Target, an antitoxin VbhA domain-containing protein from Betaproteobacteria (possibly a single domain): MTEGSLQAVVLAALQHELRRQGESDDYPGSSAAVGALERAALCGVFDLEALAEAVCRELQRHGGGPD

Starting antibody Fv: VH: EVQLVQSGAEVKKPGSSVKVSCKASGGSFSKHAINWVRQAPGQGLEWMGGISTRLDYTNYAQKFQGRVTITADESTSTAYMELSSLRSEDTAVYFCARRGEEYIDALAIWGQGTMVTVSS VL: QSVLTQPPSASGTPGLRVTISCSGSSSNIGYRKVNWYQHLPGTAPKLLIHSNNYRASGVPDRFSGSKSGTSASLAISGLQSEDEADYYCAAKDYSLRGKVFGGGTKLTVL

In silico complex, binder last:
Amino acid sequence: MTEGSLQAVVLAALQHELRRQGESDDYPGSSAAVGALERAALCGVFDLEALAEAVCRELQRHGGGPD
Amino acid sequence: EVQLVQSGAEVKKPGSSVKVSCKASGGSFSKHAINWVRQAPGQGLEWMGGISTRLDYTNYAQKFQGRVTITADESTSTAYMELSSLRSEDTAVYFCARRGEEYIDALAIWGQGTMVTVSS
Amino acid sequence: QSVLTQPPSASGTPGLRVTISCSGSSSNIGYRKVNWYQHLPGTAPKLLIHSNNYRASGVPDRFSGSKSGTSASLAISGLQSEDEADYYCAAKDYSLRGKVFGGGTKLTVL
């Protein structure tokens, strides 16, 4: 896996998880406007542990072996 | 299954405060935020705010900012909503609610509601 | 005055189909998932639809939801007398930083 490919996996995982948290009623008043670009507008409180877990989960799926 | 049981009806005078409780059972209390929604007679549903004990985070709708305080006690699995400086317009049924386990974007679990009447 | 606009009332004939509209903006429905609630006064609201068009557990197949652009719709086919209720759409709103509800639609079954 190339460095550019790794970055793409990490970016997609971050965007997906931020969008998930922004939709959730577990995050009262938090929101995320996450587009296809590398930018997001964030408001409120987000869970960094859940973000880290989402990234790790996607890395495991794409790596499959030792990194 | 998860249930939310609220405190009983209250009659209050203008200018006073009310504190409504919402006790959760049948699940992990801190895992999911508790949201508060009210309905005044003849009016629609109105979100007031919510609390996540897991995130140590509370947010209020702008209309209620400064008058509402939402808190929680993890040891009793109970959330509270306190509304101060009560007016007759605050006469409403107050609900607590949270998401279900299956999907994140909707309030699937509701308390039975607490009628608060503000009159002189 | 509601952020999400619904007709205040709707009516339908038993056995037929009725739709209830919900108009929002790019700050809510345009970017957020829509949910629908059925509410009988004196009871708690009941979740019908989440994630725009998925039925909540135990909700009959005759209830369906859709979303297009900044608008959403709830459809009830095979209309029954017990479907008389108030119906609310809801979504998160980015600008207001919270959940917003439509003004509600009172459905009468004639």

The site centres on an acidic target stretch containing Glu23, Asp25 and Asp26, followed by Tyr27 and Pro28, with Cys43, Val45 and Asp47 nearby. Binder residues are marked VH or VL, unmarked residues are the target's, and numbering is sequential along each chain. All structures and effects come from a prediction model, so real binding may differ. Each mutant is compared with its parent, the best design so far.

## Mutant 1

Q: VH Leu55 rests against Tyr27 and Asp47, and VL Lys99 forms a salt bridge with Asp25. What do VH Leu55→Ile and VL Lys99→His do?

A: Computed binding goes down, and no reliable pose emerges. Histidine, shorter and mostly neutral, may fail to pair with Asp25.

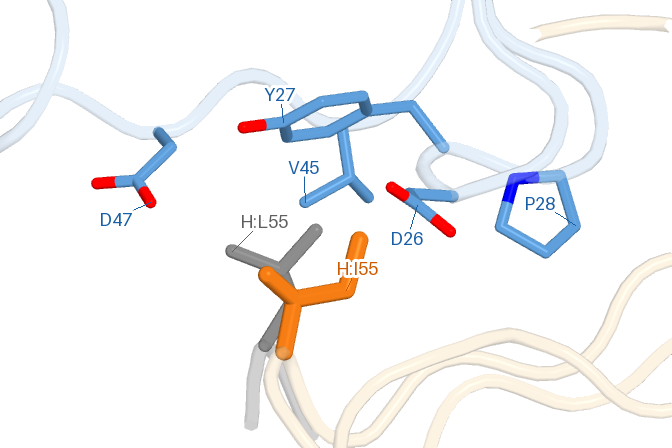
VH Leu55→Ile near Tyr27 and Asp47, with the old side chain gray, the new one orange and target residues blue. In every panel, a dashed line is a polar contact in that particular model; the discussion ignores those that don't recur across predictions.

## Mutant 2

Q: VH Leu55 touches Tyr27, VH Tyr57 touches Pro28, VL Arg32 pairs with Glu23, and VL Lys92 hydrogen-bonds to the target backbone. What follows from VH Leu55→Glu, VH Tyr57→Trp, VL Arg32→Tyr and VL Lys92→Arg?

A: The predicted effect is negative. The pose is uncertain, though placing glutamate near Asp47 could cause repulsion.

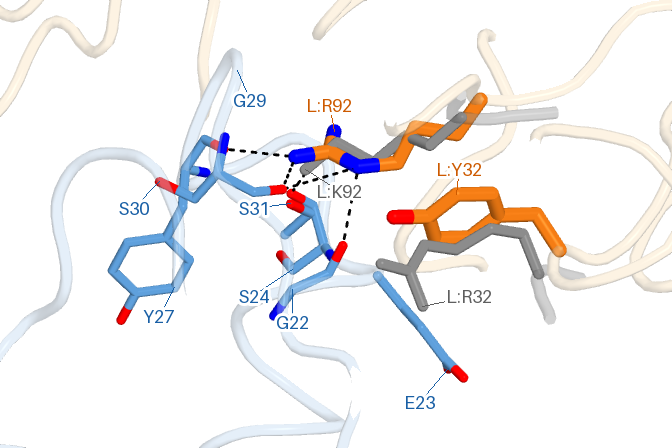
VL Lys92→Arg and VL Arg32→Tyr with Gly22, Glu23 and Ser30.

## Mutant 3

Q: VH Asn35 and VH Ile104 bond to the Asp25 backbone, VH Leu55 meets Tyr27, and VL Arg97 meets Cys43. How do VH Asn35→Ile, VH Leu55→Pro, VH Ile104→Met and VL Arg97→Lys fare?

A: The modelled interaction gets weaker, with no dependable pose. Isoleucine cannot supply asparagine's side-chain hydrogen bond, which may contribute.

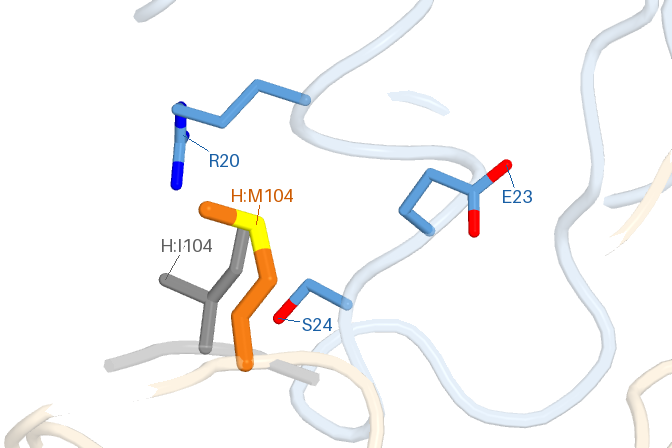
VH Ile104→Met beside Arg20, Glu23 and Ser24.

## Mutant 4

Q: VH Gly50 grazes Pro28, VH Tyr57 lies against it, VH Arg54 pairs with Asp47, and VL Lys33 contacts Glu23. What about VH Gly50→His, VH Arg54→Leu, VH Tyr57→Leu and VL Lys33→Arg?

A: Computed binding goes down. The new contacts are unclear, but the leucines probably forfeit polar bonds to Asp47 and the Pro28 backbone.

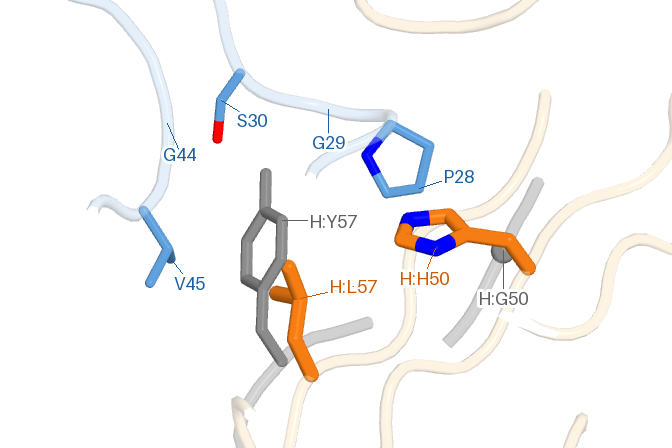
VH Tyr57→Leu and VH Gly50→His near Pro28 and Val45.

## Mutant 5

Q: VH Leu55 contacts Tyr27 and Asp47, and VL Arg97 contacts Cys43. What happens with VH Leu55→Ile and VL Arg97→Phe?

A: The predicted effect is negative, without a trustworthy pose. Mutant 1 shares this isoleucine, so its branching may fit poorly, although neither mutant isolates it.

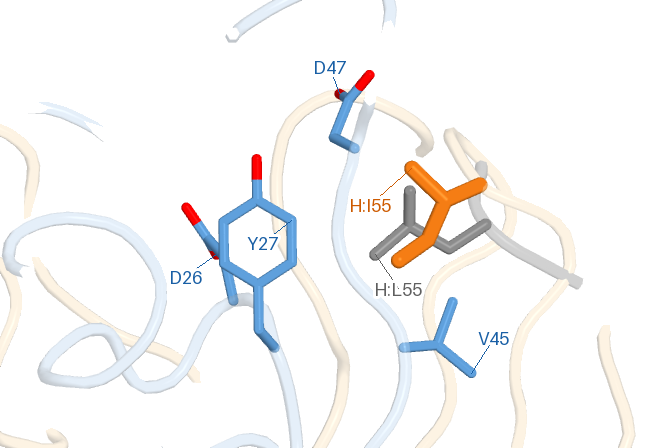
VH Leu55→Ile with Tyr27, Val45 and Asp47.

## Mutant 6

Q: VH Arg54 pairs with Asp47, VH Leu107 holds Asp25, and VL Tyr94 and VL Arg97 touch Cys43. What comes of VH Arg54→Leu, VH Leu107→Val, VL Tyr94→Lys and VL Arg97→Asn?

A: Computed binding goes down sharply. The binder cannot be placed reliably, perhaps because several parts of the interface are disturbed together.

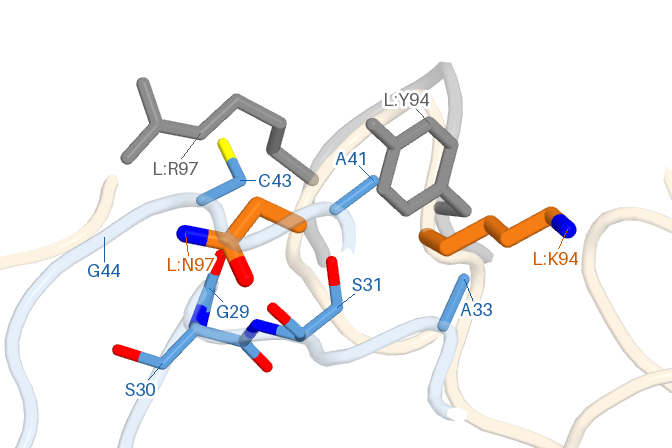
VL Tyr94→Lys and VL Arg97→Asn, overlaid on the parent's pose, near Ser31, Ala41 and Cys43.

## Mutant 7

Q: VH His32 and VH Arg99 grip Asp26, VH Arg54 pairs with Asp47, and VL Arg32 with Glu23. What do VH His32→Lys, VH Arg54→Met, VH Arg99→His and VL Arg32→Met do?

A: The modelled interaction gets much weaker, and the pose is unresolved. Removing several partners of the target's acidic residues at once is a plausible cause.

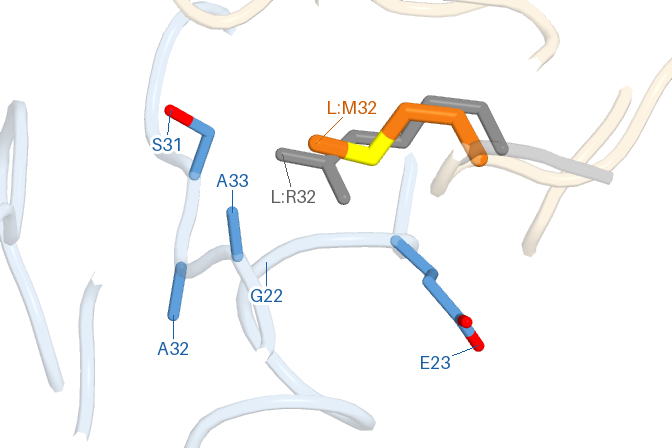
VL Arg32→Met beside Glu23, Ser31 and Ala32.

## Mutant 8

Q: VH Gly50 scarcely reaches Pro28, while VL Arg32 bonds to Glu23 and the Ala32 backbone. How do VH Gly50→Arg and VL Arg32→Lys fare?

A: Computed binding is about unchanged, and the parent stays. VH Arg50 forms a salt bridge with Asp25, and VL Lys32 bonds to the Gly22 and Ser30 backbones. Lost contacts with Pro28 may offset these gains.

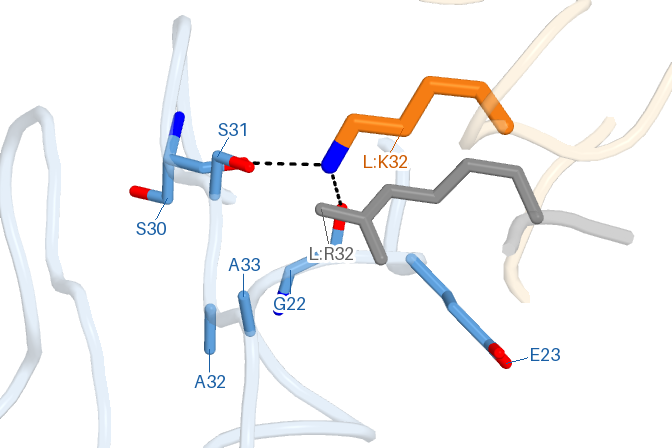
VL Arg32→Lys with Gly22, Glu23 and Ser30.

## Mutant 9

Q: VH Asp105 and VL Tyr31 brush Glu23, the VH Ala106 backbone bonds to Asp25, and VL Tyr94 covers Ser31, Ala41 and Cys43. What follows from VH Asp105→Leu, VH Ala106→Gly, VL Tyr31→Arg and VL Tyr94→Asn?

A: The predicted effect is positive, and all four substitutions enter the new parent. VH Gly106 keeps the backbone bond, while the other three make little or no contact. Removing a negative charge near Glu23 and Asp25 may help.

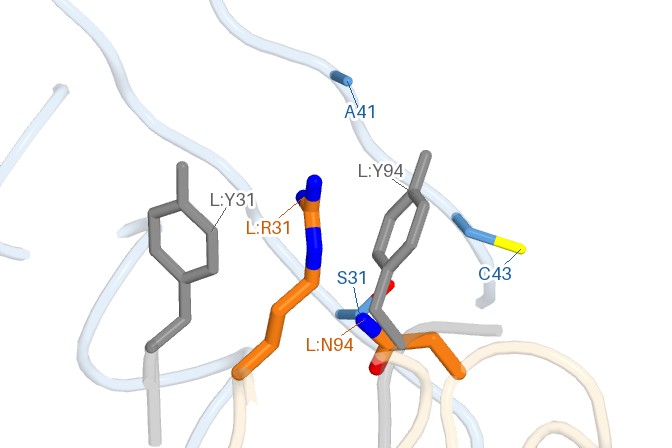
VL Tyr94→Asn and VL Tyr31→Arg with Ser31, Ala41 and Cys43.

## Mutant 10

Q: VH Ala33 holds Asp26, VH Leu55 touches Tyr27, VH Ile104 bonds to Ser24 and Asp25, and VL Gly98 skims Pro28. What about VH Ala33→Leu, VH Leu55→Tyr, VH Ile104→Thr and VL Gly98→Arg?

A: The modelled interaction gets weaker. VH Leu33 moves to Asp25 and VH Tyr55 meets Pro28, while the other two lack stable contacts. Added bulk may dislodge the bonds to Asp26 and Asp47.

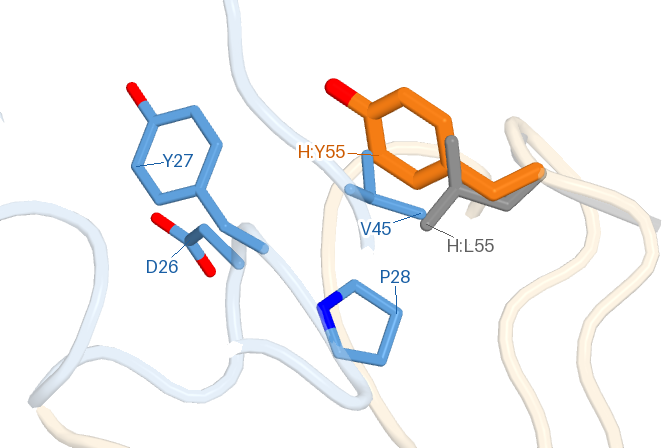
VH Leu55→Tyr near Pro28 and Val45, with the parent overlaid on the new pose.

## Mutant 11

Q: VH Ala33 bonds through its backbone to Asp26, and VH Leu105 lightly touches Glu23 and Asp25. What do VH Ala33→Ser and VH Leu105→Asp do?

A: Computed binding goes down. Serine adds a hydrogen bond to Asp26 and aspartate makes little contact, so contacts do not explain the result. The restored negative charge may repel the acidic site.

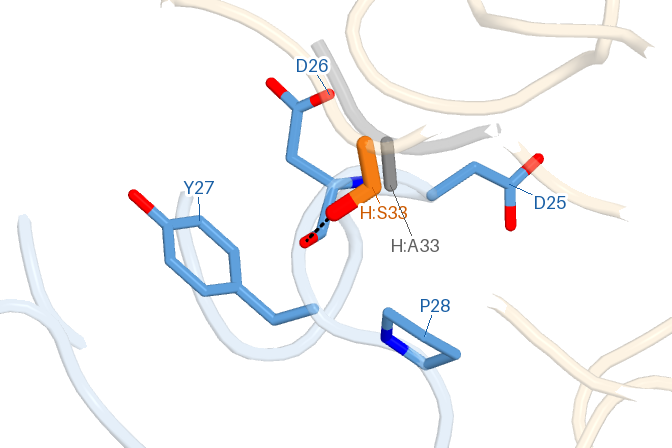
VH Ala33→Ser beside Asp25, Asp26 and Pro28.

## Mutant 12

Q: VH Arg54 pairs with Asp47, VH Ile104 meets Ser24, VL Lys92 bonds to the Gly22, Ser24 and Tyr27 backbones, and VL Arg97 touches Cys43. What comes of VH Arg54→Ala, VH Ile104→Ser, VL Lys92→Trp and VL Arg97→Ser?

A: The predicted effect is strongly negative, leaving no credible pose. Among other possible causes, bulky tryptophan probably cannot replace a lysine amine nestled among backbone carbonyls.

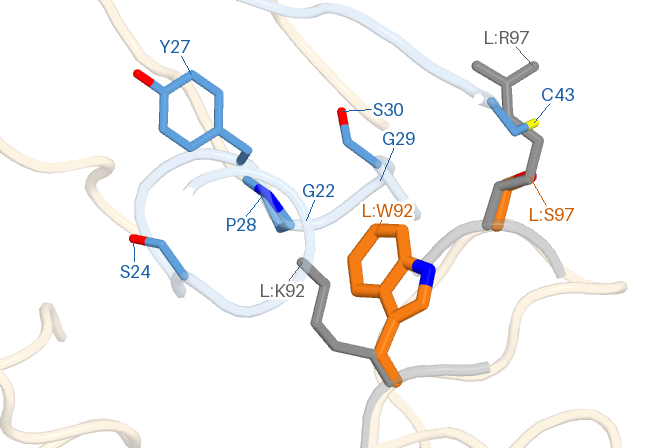
VL Lys92→Trp and VL Arg97→Ser, overlaid on the parent's pose, near Gly22, Tyr27 and Cys43.

## Mutant 13

Q: VH Ser52 grazes Asp26, VH Ile104 and VH Leu107 contact Asp25, and VL Arg32 bonds to Gly22. How do VH Ser52→Asp, VH Ile104→Val, VH Leu107→Lys and VL Arg32→Asn fare?

A: The modelled interaction gets weaker. The pose shifts, VL Asn32 meets Glu23, and the new VH residues make no lasting contact. The added charges may displace the target, as bonds to Asp26 also disappear.

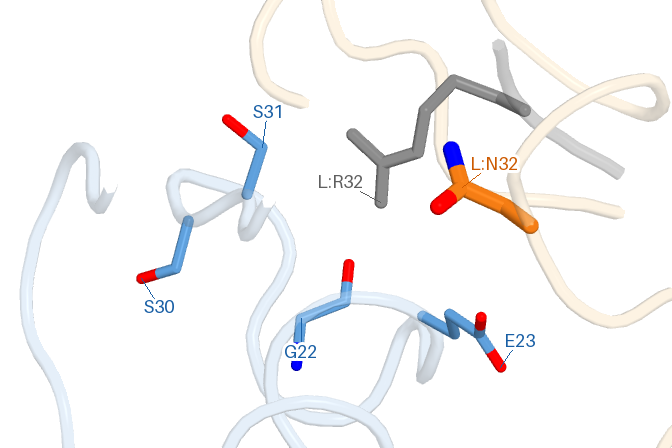
VL Arg32→Asn with Gly22 and Glu23.

## Mutant 14

Q: VH Ile104 lies against Arg20 and Ser24, and VL Asn35 just reaches Asp25. What happens with VH Ile104→His and VL Asn35→Ser?

A: The predicted effect is roughly neutral, so the parent is kept. Histidine preserves the packing and backbone bonds, and serine gives up only a marginal contact, which probably explains the tolerance.

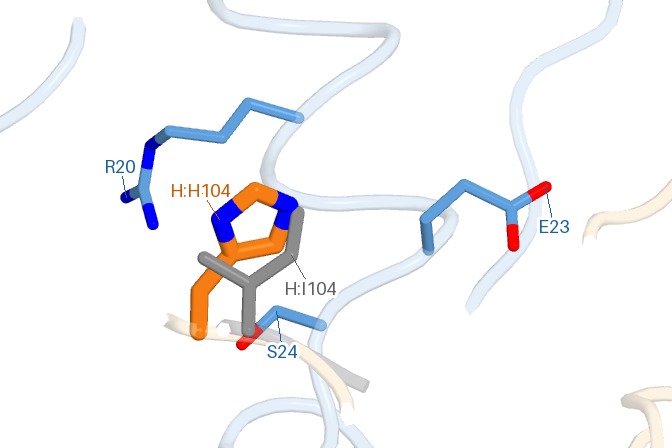
VH Ile104→His beside Arg20 and Ser24.

## Mutant 15

Q: VH Arg54 pairs with Asp47, VH Leu105 brushes Glu23, VH Leu107 touches Asp25, and VL Arg32 bonds to Gly22. What follows from VH Arg54→Leu, VH Leu105→Ile, VH Leu107→Ile and VL Arg32→His?

A: Computed binding goes down. Both isoleucines contact the target and VL His32 bonds to Glu23, but VH Leu54 hardly reaches Asp47. The lost salt bridge may outweigh the gains.

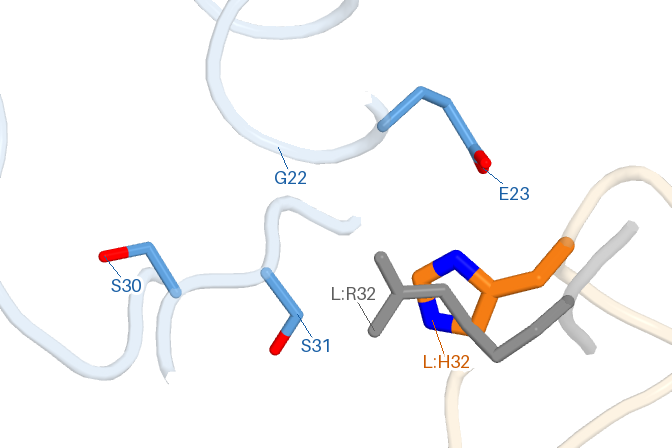
VL Arg32→His with Glu23 and Ser31.

## Mutant 16

Q: VH Ile104 contacts Arg20 and Ser24, and VL Lys33 lies along Glu23 in a salt bridge. What do VH Ile104→Phe and VL Lys33→Gly do?

A: Their predicted effect is negative. Phenylalanine keeps the old contacts and adds Glu23, while glycine offers Glu23 only a backbone bond. Lost packing or a floppier loop may be responsible.

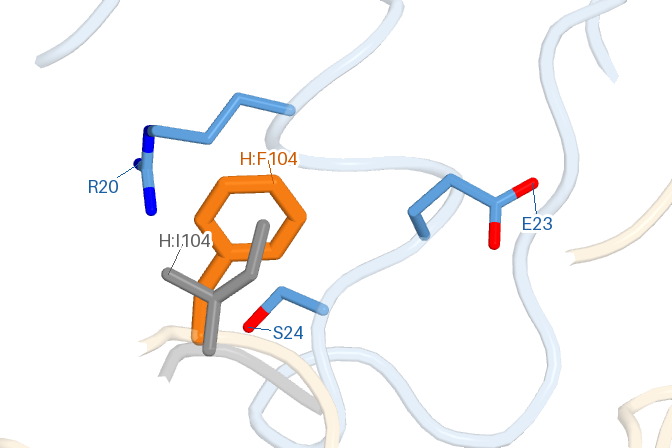
VH Ile104→Phe near Arg20, Glu23 and Ser24.

## Mutant 17

Q: VL Arg32 bonds to the Gly22 backbone, and VL Lys33 pairs with Glu23. What about VL Arg32→Leu and VL Lys33→Asp?

A: The modelled interaction gets much stronger, and both substitutions are kept. Leucine settles against Glu23, Ser31 and Ala33, while aspartate contacts Glu23 and bonds to it through its backbone despite their like charges. VH Tyr57 regains Pro28 as VH Ile104 loses contacts. Better overall seating may outweigh the repulsion, though neither substitution is tested alone.

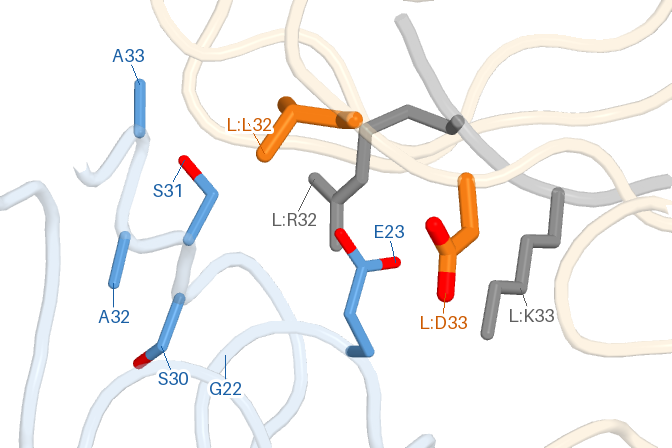
VL Arg32→Leu and VL Lys33→Asp with Glu23, Ser31 and Ala33.

## The design and its interface

The best design overall is mutant 17: VH: EVQLVQSGAEVKKPGSSVKVSCKASGGSFSKHAINWVRQAPGQGLEWMGGISTRLDYTNYAQKFQGRVTITADESTSTAYMELSSLRSEDTAVYFCARRGEEYILGLAIWGQGTMVTVSS VL: QSVLTQPPSASGTPGLRVTISCSGSSSNIGRLDVNWYQHLPGTAPKLLIHSNNYRASGVPDRFSGSKSGTSASLAISGLQSEDEADYYCAAKDNSLRGKVFGGGTKLTVL

It carries VH Asp105→Leu, VH Ala106→Gly, VL Tyr31→Arg, VL Arg32→Leu, VL Lys33→Asp and VL Tyr94→Asn. Its interface is modelled with confidence, and its predicted binding is far stronger than the starting design's.

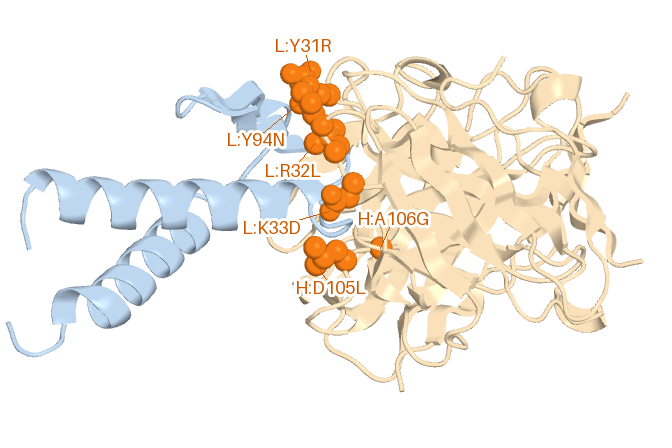
The whole final complex, with the target pale blue, the binder pale orange and side chains that differ from the start as orange spheres.

The predictions favor positive partners for the target's aspartates: VL Lys99 for Asp25, VH Arg99 for Asp26 and VH Arg54 for Asp47. They also favor keeping hydrogen bonds from VH His32, VH Asn35 and VL Lys92, a small residue at VH 33, and the packing of VH Trp47, VH Leu55 and VH Tyr57 around Tyr27 and Pro28.

Near Glu23, fit appears to matter more than opposite charge. Leucines at VL 32 and VH 105 lie against it, while the backbones of VH 105 and VH 107 hold Asp25.

Because substitutions always come in groups, single-position lessons remain inferences. The predictions argue against removing VH Arg54, replacing VH Leu55, enlarging VL Lys92 or putting an acid at VH 105.